# Fitting a minibinder to 4-hydroxy-tetrahydrodipicolinate synthase

On the surface of 4-hydroxy-tetrahydrodipicolinate synthase, neighbouring helices form a patch of aromatic and small nonpolar side chains, bordered by acidic residues and the end of the chain. A 78-residue minibinder covers it, mainly with its first and third helices. All structures and outcomes here are computed predictions, not laboratory measurements.

Target: MEQLKGTGVALVTPFKADESIDWNALEKLINFVIEGGVNYVVSLGTTGETPTLSADEKLDLMKFTFEKVSKRVPVVIGIGDYCTRDVVNRLEKCPLDEATAILSVAPYYSKPTQEGIFQHYKTIAAASPKPVILYNVPGRTGRNMTAETTLRLAHEVENIAGMKEASGDMMQCMQILRDKPKDFLVVSGDDGLALAQIACGMEGVISVAANYFAADFSSMVHAALINDYAAARVFNNNLLEGFELMFSENNPAGIKAFLHHAGIIENYFRLPVVPVTAELHKKIGAYLKKY

Starting binder: MSEIQRFLRRARKRVEHRLALGPFSGTEEELEEFRRIIRELEELIEREGDPDIRRAGRYRLEYFKRLYRKARRLYERR

This is the structural model for those sequences.
């Protein structure tokens, strides 16, 4: 999975006032992040408000993303659900020929046991026409995937090629990095921890912040990956307040507020995601003026 | 925020408008914009006293040089 080292960006989904997908804004965003220097994009991730999209909208968004990226960078497709059978059905039916890999969030809501998580991923890995990237994010799912379960999957299940780790648990991250197979990709899912996690051996980040901070964020990641932490810290220090503001209320409402201030997207959402408060909009605007 | 970061903020406003229009097409205007950005950033880096900020500035300089080379290749195909 050499292609998926560095900065991947979990694309937001721009909406119009009538809540339809804003295709023109999405094209602008795709061009903005690619030319900003990200190494790949992730379509239909959790940052994309993906649970609010219909099956037809997901298909259209995926195809549009392949078309507009136009093979300039790899495209990763998010396919995940708490129902194993539904994930398998989507993997079998989606036109994934242009996808480099599948990002699949751990089962959410139902809080399965570690054995349940293992059986879920084993099943979807067998069905997937593309390499599977695990995604551990207990803040969204309600159940942490342990280092033991991750390592079991990494060593025992073919077609599992890596993980996005977003637990925020540095000890768990280090245990995975120490004991993983050599070719198992581990990337950060935590923009604010990414510098430290790369120092521990992670090979990149699937980032929210890179939707807007594409150039500075990807420069930070590149510098860290070649052991230039003096430069990486300068970027990280400049971004740190931005990370705090971006995640203080809701993701993706926070990052979409940044993009809206920059004039890249309109500030519309589908329930239950709502815009950030007027107070946070003001703080983001002030930060961006001095950034 | 360093003088380099303030320059990059101003350049970002101009570049963001261009990036929103699509991938670079290799026009003379694109080449001249990148040459100007590169020249000004080189000058700022040269006079920056903080070695860590100079190092970070060089990463952004290499980024713009890469964009320039991309735009130049497209221009030469025309």
């Amino acid at each position: 999975m050499e292609q998926l080292k560095g900065t991947g960006v979990a694309l937001v989904t721009p909406f119009k006032a009538d809540e339809s997908i804003d295709w023109n804004a999405l094209e602008k965003l795709i061009n903005f992040v690619i030319e900003g220097g990200v190494n790949y994009v992730v379509s239909l991730g959790t940052t994309g408000e993906t649970p609010t999209l219909s099956a037809d909208e997901k298909l259209d968004l995926m195809k549009f993303t392949f078309e507009k990226v136009s093979k300039r960078v790899p495209v990763v497709i998010g396919i995940g659900d708490y129902c194993t059978r539904d994930v398998v059905n989507r993997l079998e039916k989606c036109p994934l020929d242009e996808a480099t890999a599948i990002l699949s969030v751990a089962p959410y809501y139902s809080k399965p046991t570690q054995e349940g998580i293992f059986q879920h991923y084993k099943t979807i890995a067998a069905a997937s026409p593309k390499p599977v990237i695990l995604y551990n994010v207990p803040g969204r799912t309600g159940r942490n995937m342990t280092a033991e379960t991750t390592l079991r999957l990494a060593h025992e299940v073919e077609n599992i090629a890596g993980m996005k780790e977003a637990s925020g648990d540095m000890m768990q991250c280090m245990q995975i990095l120490r004991d993983k197979p050599k070719d198992f990709l581990v990337v950060s899912g935590d923009d604010g921890l990414a510098l430290a996690q790369i120092a521990c051996g992670m090979e990149g980040v699937i980032s929210v912040a890179a939707n807007y901070f594409a150039a500075d964020f990807s420069s930070m990641v590149h510098a860290a990956l070649i052991n230039d932490y003096a430069a990486a810290r300068v970027f990280n220090n400049n971004l740190l307040e931005g990370f705090e503001l971006m995640f203080s209320e809701n993701n993706p409402a926070g990052i979409k507020a940044f993009l809206h201030h920059a004039g890249i997207i309109e500030n519309y959402f589908r329930l239950p995601v709502v815009p950030v408060t007027a107070e946070l909009h003001k703080k983001i605007g002030a930060y961006l003026k001095k950034y | 925020m360093s003088e380099i970061q303030r320059f990059l903020r101003r350049a970002r406003k101009r570049v963001e408008h261009r990036l929103a229009l699509g991938p670079f097409s290799g026009t003379e205007e694109e080449l001249e914009e990148f040459r100007r950005i590169i020249r000004e950033l080189e000058e700022l880096i040269e006079r920056e006293g903080d070695p860590d900020i100079r190092r970070a500035g060089r990463y952004r300089l290499e980024y713009f040089k890469r964009l320039y080379r991309k735009a130049r290749r497209l221009y030469e195909r025309r």

Swapped residues always belong to the binder, and the partners they touch to the target.

## 1. Methionine 1 to proline, leucine 19 to tyrosine, aspartate 52 to asparagine

Met1 grazes Asn238 and Lys290, Leu19 rests on Phe32 and Glu35, and Asp52 meets Ala230. How would these swaps shift binding?

It would likely weaken sharply. No reliable bound arrangement emerges, so contacts cannot tell us why.

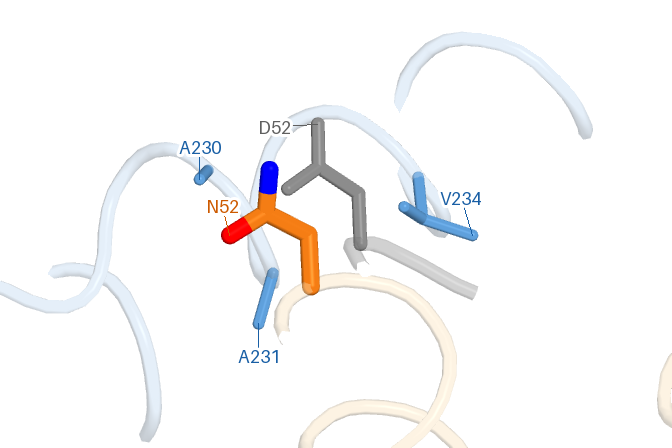
Aspartate 52 to asparagine near Ala230 and Val234, with the old side chain gray, the new orange and target residues blue. The close-ups each come from a single predicted structure, whose polar contacts are dashed; a bond that most other predictions lack is treated as absent in the text.

## 2. Glutamine 5 to glutamate, tyrosine 59 to phenylalanine, arginine 60 to threonine

Gln5 brushes Asn238 and Tyr291. In helix 3, Tyr59 lies against His222, Ala223, Ile226, Ala231 and Phe235 and hydrogen-bonds to Asp228, while Arg60 touches Phe235 and salt-bridges Asp216. Do the swaps hurt or help?

They are predicted to hurt. Glu5 gains a hydrogen bond to Asn238, but the links to Asp228 and Asp216 disappear, probably costing more. Helix 1 contacts also rearrange.

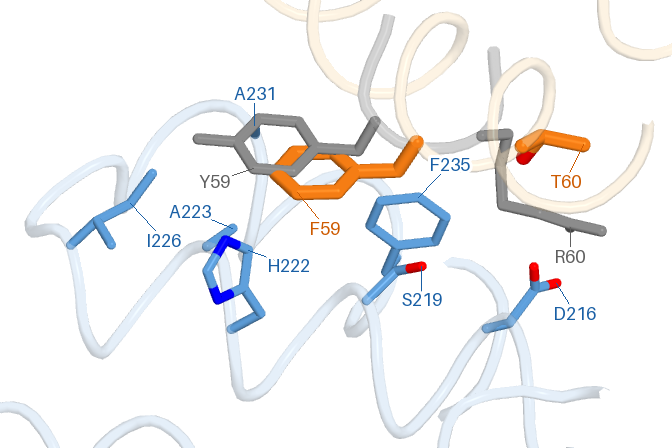
Tyrosine 59 to phenylalanine and arginine 60 to threonine, near target Asp216, His222 and Phe235.

## 3. Phenylalanine 24 to leucine

Phe24, in a loop, leans on Glu35. What verdict would you give leucine?

Favourable: predicted binding goes up, and Leu24 joins the best design so far. It hardly reaches Glu35, and binder Leu19 loses Phe32, so the contacts leave the gain unexplained.

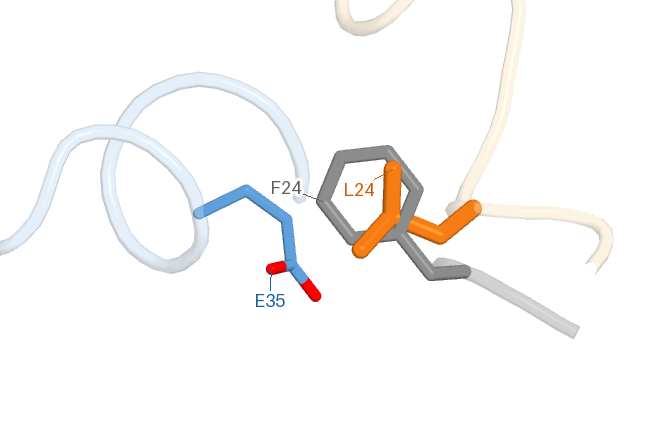
Phenylalanine 24 to leucine beside target Glu35.

## 4. Arginine 9 to isoleucine, tyrosine 59 to phenylalanine, arginine 60 to threonine

Arg9, in helix 1, hydrogen-bonds to the Lys290 backbone and rests on Tyr291. Tyr59 and Arg60 hold Asp228 and Asp216. How would binding respond?

It would likely weaken. Ile9 and Phe59 keep the packing without the hydrogen bonds, and Thr60 only skims Phe235. Losing polar links along the target's acidic border is a plausible cause.

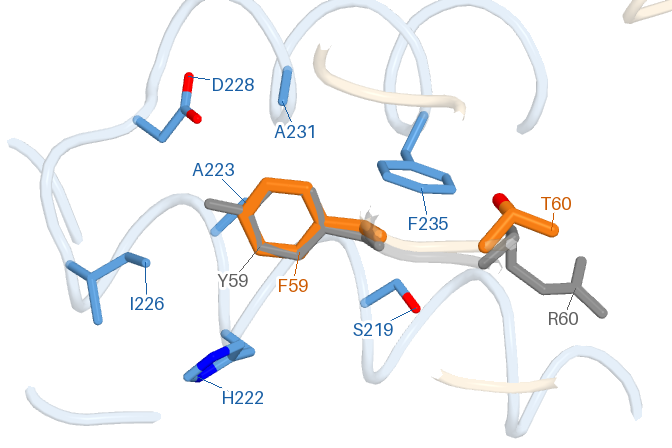
Tyrosine 59 to phenylalanine and arginine 60 to threonine, near target Asp228 and Phe235.

## 5. Tyrosine 59 to phenylalanine

Tyr59 sets its ring on the patch around Phe235 and bonds to Asp228. Does removing just its hydroxyl hurt or help?

It hurts, in the prediction. Phe59 touches the same residues but cannot donate that hydrogen bond, suggesting the bond is useful in this design.

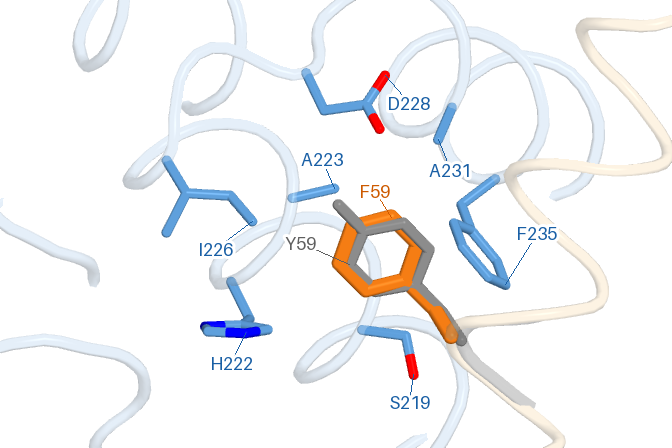
Tyrosine 59 to phenylalanine among target His222, Asp228 and Phe235.

## 6. Glutamine 5 to threonine, arginine 12 to isoleucine, aspartate 52 to tyrosine

Gln5 now hydrogen-bonds to Asn238, Arg12 lies against Tyr291 and bonds to its backbone, and Asp52 touches Ala230. What is your verdict?

Unfavourable: expected binding falls steeply, with no dependable placement on the target. The shorter, branched replacements in helix 1 may forfeit hydrogen bonds and destabilize it, though Tyr52 could also contribute.

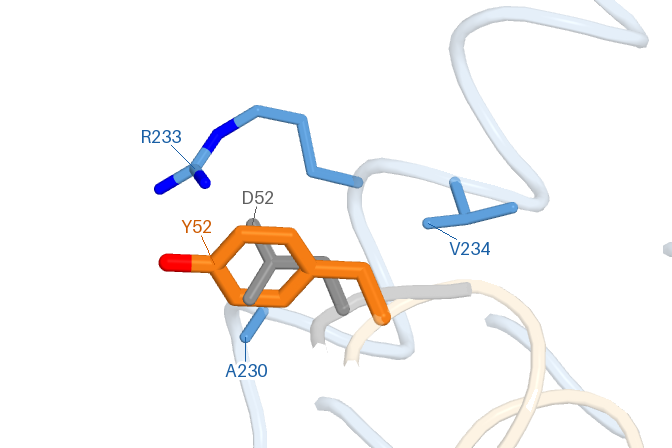
Aspartate 52 to tyrosine near target Ala230, Arg233 and Val234.

## 7. Leucine 21 to histidine, alanine 56 to leucine, leucine 67 to aspartate

Leu21 has no lasting partner, Ala56 nestles against Ala231, Val234 and Phe235, and Leu67 grazes Glu35. Which way would binding move?

It would probably drop a long way, and the binder's position becomes uncertain. Leu56 may be too bulky for its niche, and Asp67 may repel Glu35.

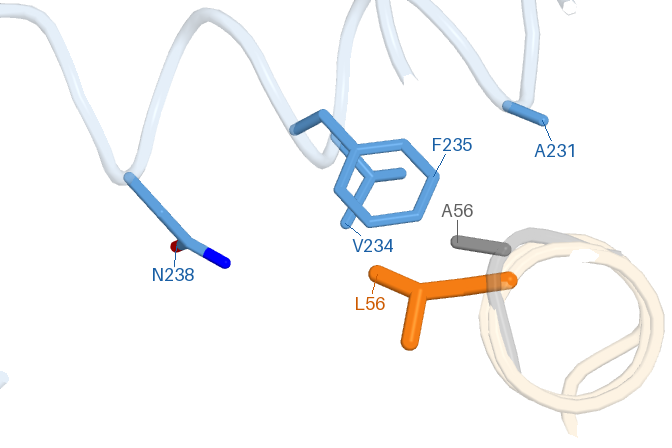
Alanine 56 to leucine beside target Ala231, Val234 and Phe235.

## 8. Arginine 9 to isoleucine

Arg9 engages the Lys290 backbone and Tyr291. Does isoleucine alone hurt or help?

Neither: predicted binding is about the same, and Arg9 stays. Ile9 sits against both residues, so nonpolar contact may make up for the missing hydrogen bond.

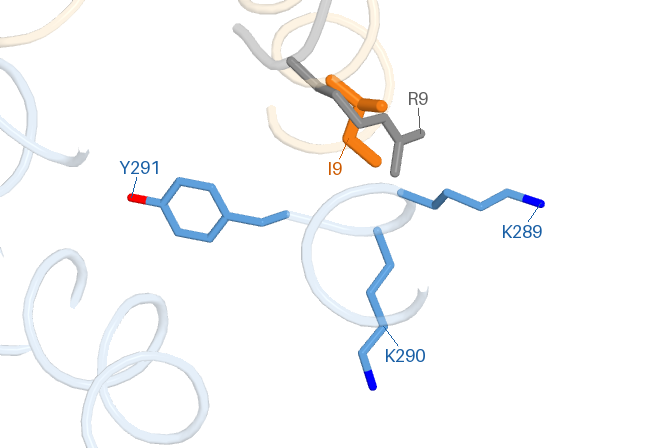
Arginine 9 to isoleucine near target Lys290 and Tyr291.

## 9. Arginine 9 to tyrosine, leucine 21 to arginine, proline 23 to alanine

Arg9 holds the target's tail, Leu21 lacks a regular contact, and the loop residue Pro23 meets Asn31. How would you judge this set?

Unfavourable: modelled binding goes down. Tyr9 lies against Leu288, Lys289 and Tyr291, Arg21 brushes Lys28, and Ala23 lets go of Asn31. Removing proline may also loosen the loop.

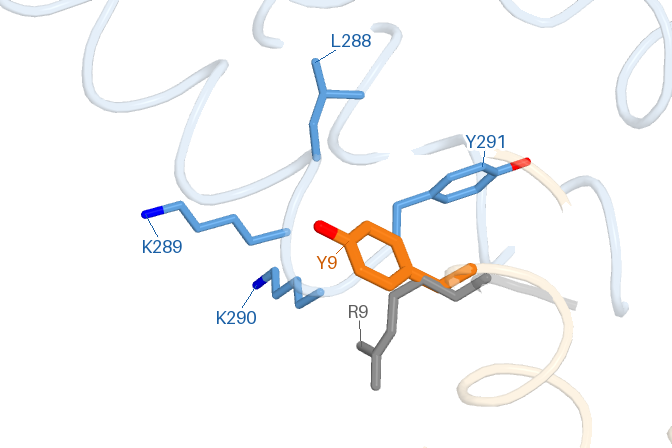
Arginine 9 to tyrosine near target Leu288, Lys289 and Tyr291.

## 10. Leucine 31 to valine, glycine 57 to alanine, tyrosine 59 to phenylalanine

Neither Leu31 in helix 2 nor Gly57 in helix 3 consistently touches the target, while Tyr59 still bonds to Asp228. How would binding shift?

It would probably strengthen, and all three swaps enter the best design so far. Phe59 keeps the ring contacts, binder Lys13 gains a hydrogen bond to the Lys289 backbone, and binder Leu19 regains Phe32.

Since Phe59 alone was unfavourable, the gain presumably involves one or both companions. Alanine favours helices more than glycine does, and Val31 might adjust internal packing, but neither is tested separately.

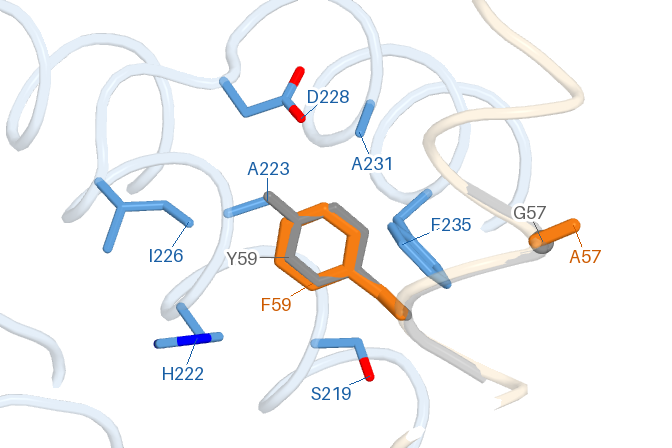
Tyrosine 59 to phenylalanine and glycine 57 to alanine, with target His222, Asp228 and Phe235.

## 11. Lysine 13 to histidine, phenylalanine 34 to leucine, arginine 55 to histidine

Lys13 bonds to the Lys289 backbone, Phe34 in helix 2 has no stable target partner, and Arg55 salt-bridges Asp228. Do these swaps help or hurt?

They hurt predicted binding badly. His13 only skims the target's tail, His55 touches Ala231 without the salt bridge, and binder Tyr63 loses its hydrogen bond to the Glu35 backbone. Histidine, shorter and mostly neutral, probably lacks the reach and charge needed.

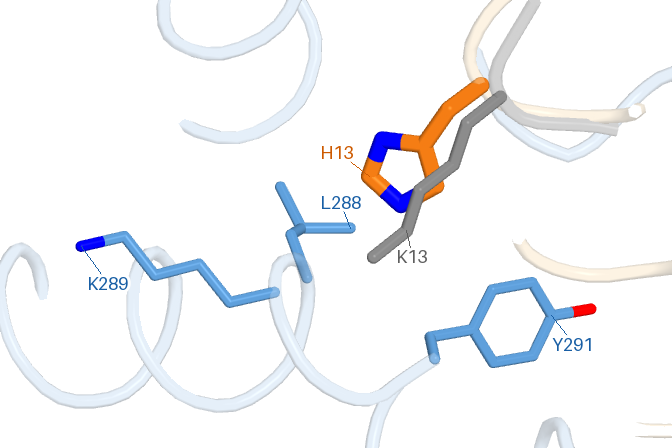
Lysine 13 to histidine near target Leu288, Lys289 and Tyr291.

## 12. Arginine 9 to alanine, arginine 60 to glutamate, phenylalanine 64 to tyrosine

Arg9 contacts Lys290 and Tyr291, Arg60 pairs with Asp216, and Phe64 makes no persistent contact. What verdict fits?

Strongly unfavourable: computed binding plunges, leaving no trustworthy complex. Glu60 would put negative charge beside Asp216, plausibly turning attraction into repulsion, while Ala9 offers little packing surface.

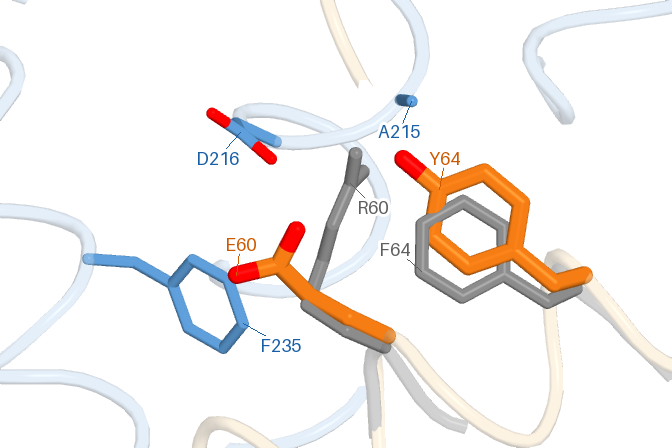
Arginine 60 to glutamate and phenylalanine 64 to tyrosine, near target Asp216 and Phe235.

## 13. Arginine 9 to tryptophan, glutamate 16 to glycine, arginine 60 to tyrosine

The arginines hold the target's tail and Asp216, and Glu16 hydrogen-bonds to Tyr212. What would happen to binding?

It would likely weaken greatly, and no clear docking arrangement appears. Tyr60 cannot form the salt bridge, glycine may destabilize helix 1, and tryptophan may crowd the tail.

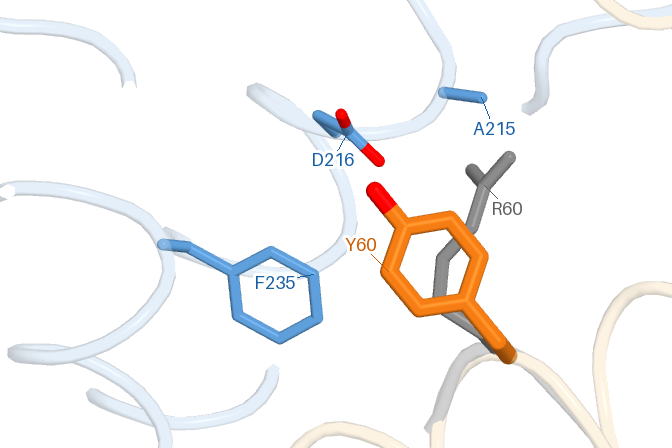
Arginine 60 to tyrosine, overlaid on the earlier design's pose, near target Asp216 and Phe235.

## 14. Glutamate 16 to leucine, aspartate 52 to methionine, arginine 55 to isoleucine

These charged residues meet Tyr212, Ala230 and Asp228, respectively. Does making them all nonpolar hurt or help?

It is predicted to hurt severely, with the binder's placement unresolved. None of the new side chains can replace the polar links to Tyr212 and Asp228, which may be part of the reason.

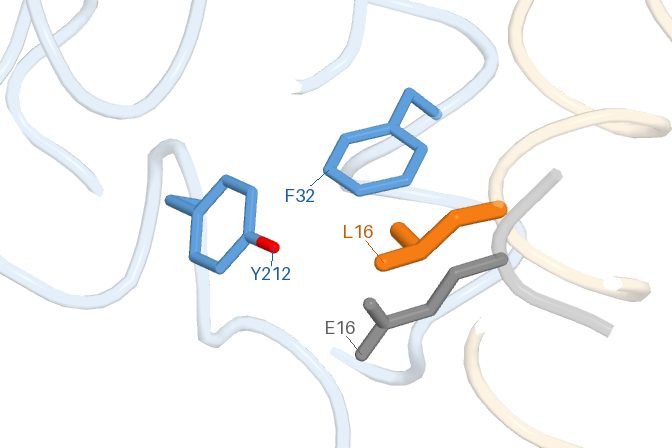
Glutamate 16 to leucine near target Phe32 and Tyr212.

## 15. Glutamate 16 to threonine

Glu16 reaches from helix 1 to hydrogen-bond with Tyr212. What is your verdict on threonine?

Neutral: expected binding is essentially flat, so Glu16 stays. Thr16 rests against Phe32 and Tyr212, perhaps trading the bond for packing of similar value.

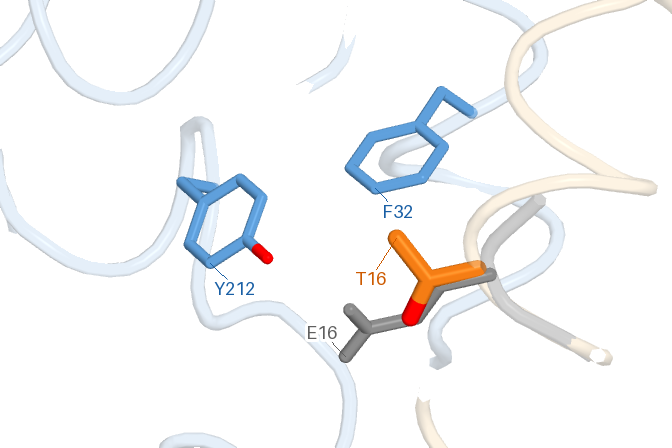
Glutamate 16 to threonine near target Phe32 and Tyr212.

## What this target wants

The best design overall is candidate 10, combining phenylalanine 24 to leucine, leucine 31 to valine, glycine 57 to alanine and tyrosine 59 to phenylalanine. It is predicted to bind far better than the start, through a confidently modelled interface.

Final binder: MSEIQRFLRRARKRVEHRLALGPLSGTEEEVEEFRRIIRELEELIEREGDPDIRRAARFRLEYFKRLYRKARRLYERR

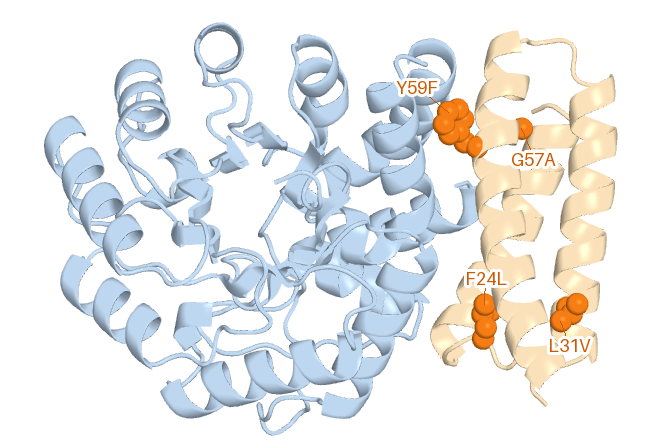
The final complex, with the target pale blue, the binder pale orange and side chains that differ from the start as orange spheres.

On helix 3, the predictions favor a small residue at 56 and an aromatic ring at 59, both against the patch around target Phe235. Tyrosine wins the direct comparison at 59, although phenylalanine works alongside Val31 and Ala57. Long, positive side chains suit the acidic border: Arg55 pairs with Asp228, Arg60 with Asp216 and Lys70 with Glu35, whose backbone also bonds to binder Tyr63.

On helix 1, Arg9, Arg12 and Lys13 reach the backbone of the target's tail, and Leu19 covers Phe32. Isoleucine at 9 and threonine at 16 are each tolerated, and leucine is preferred to phenylalanine at loop position 24.

The predictions argue against removing the positive charge at 55 or 60, enlarging Ala56 or replacing Asp52. Each of those warnings comes from combined swaps, so the cost of any one remains uncertain.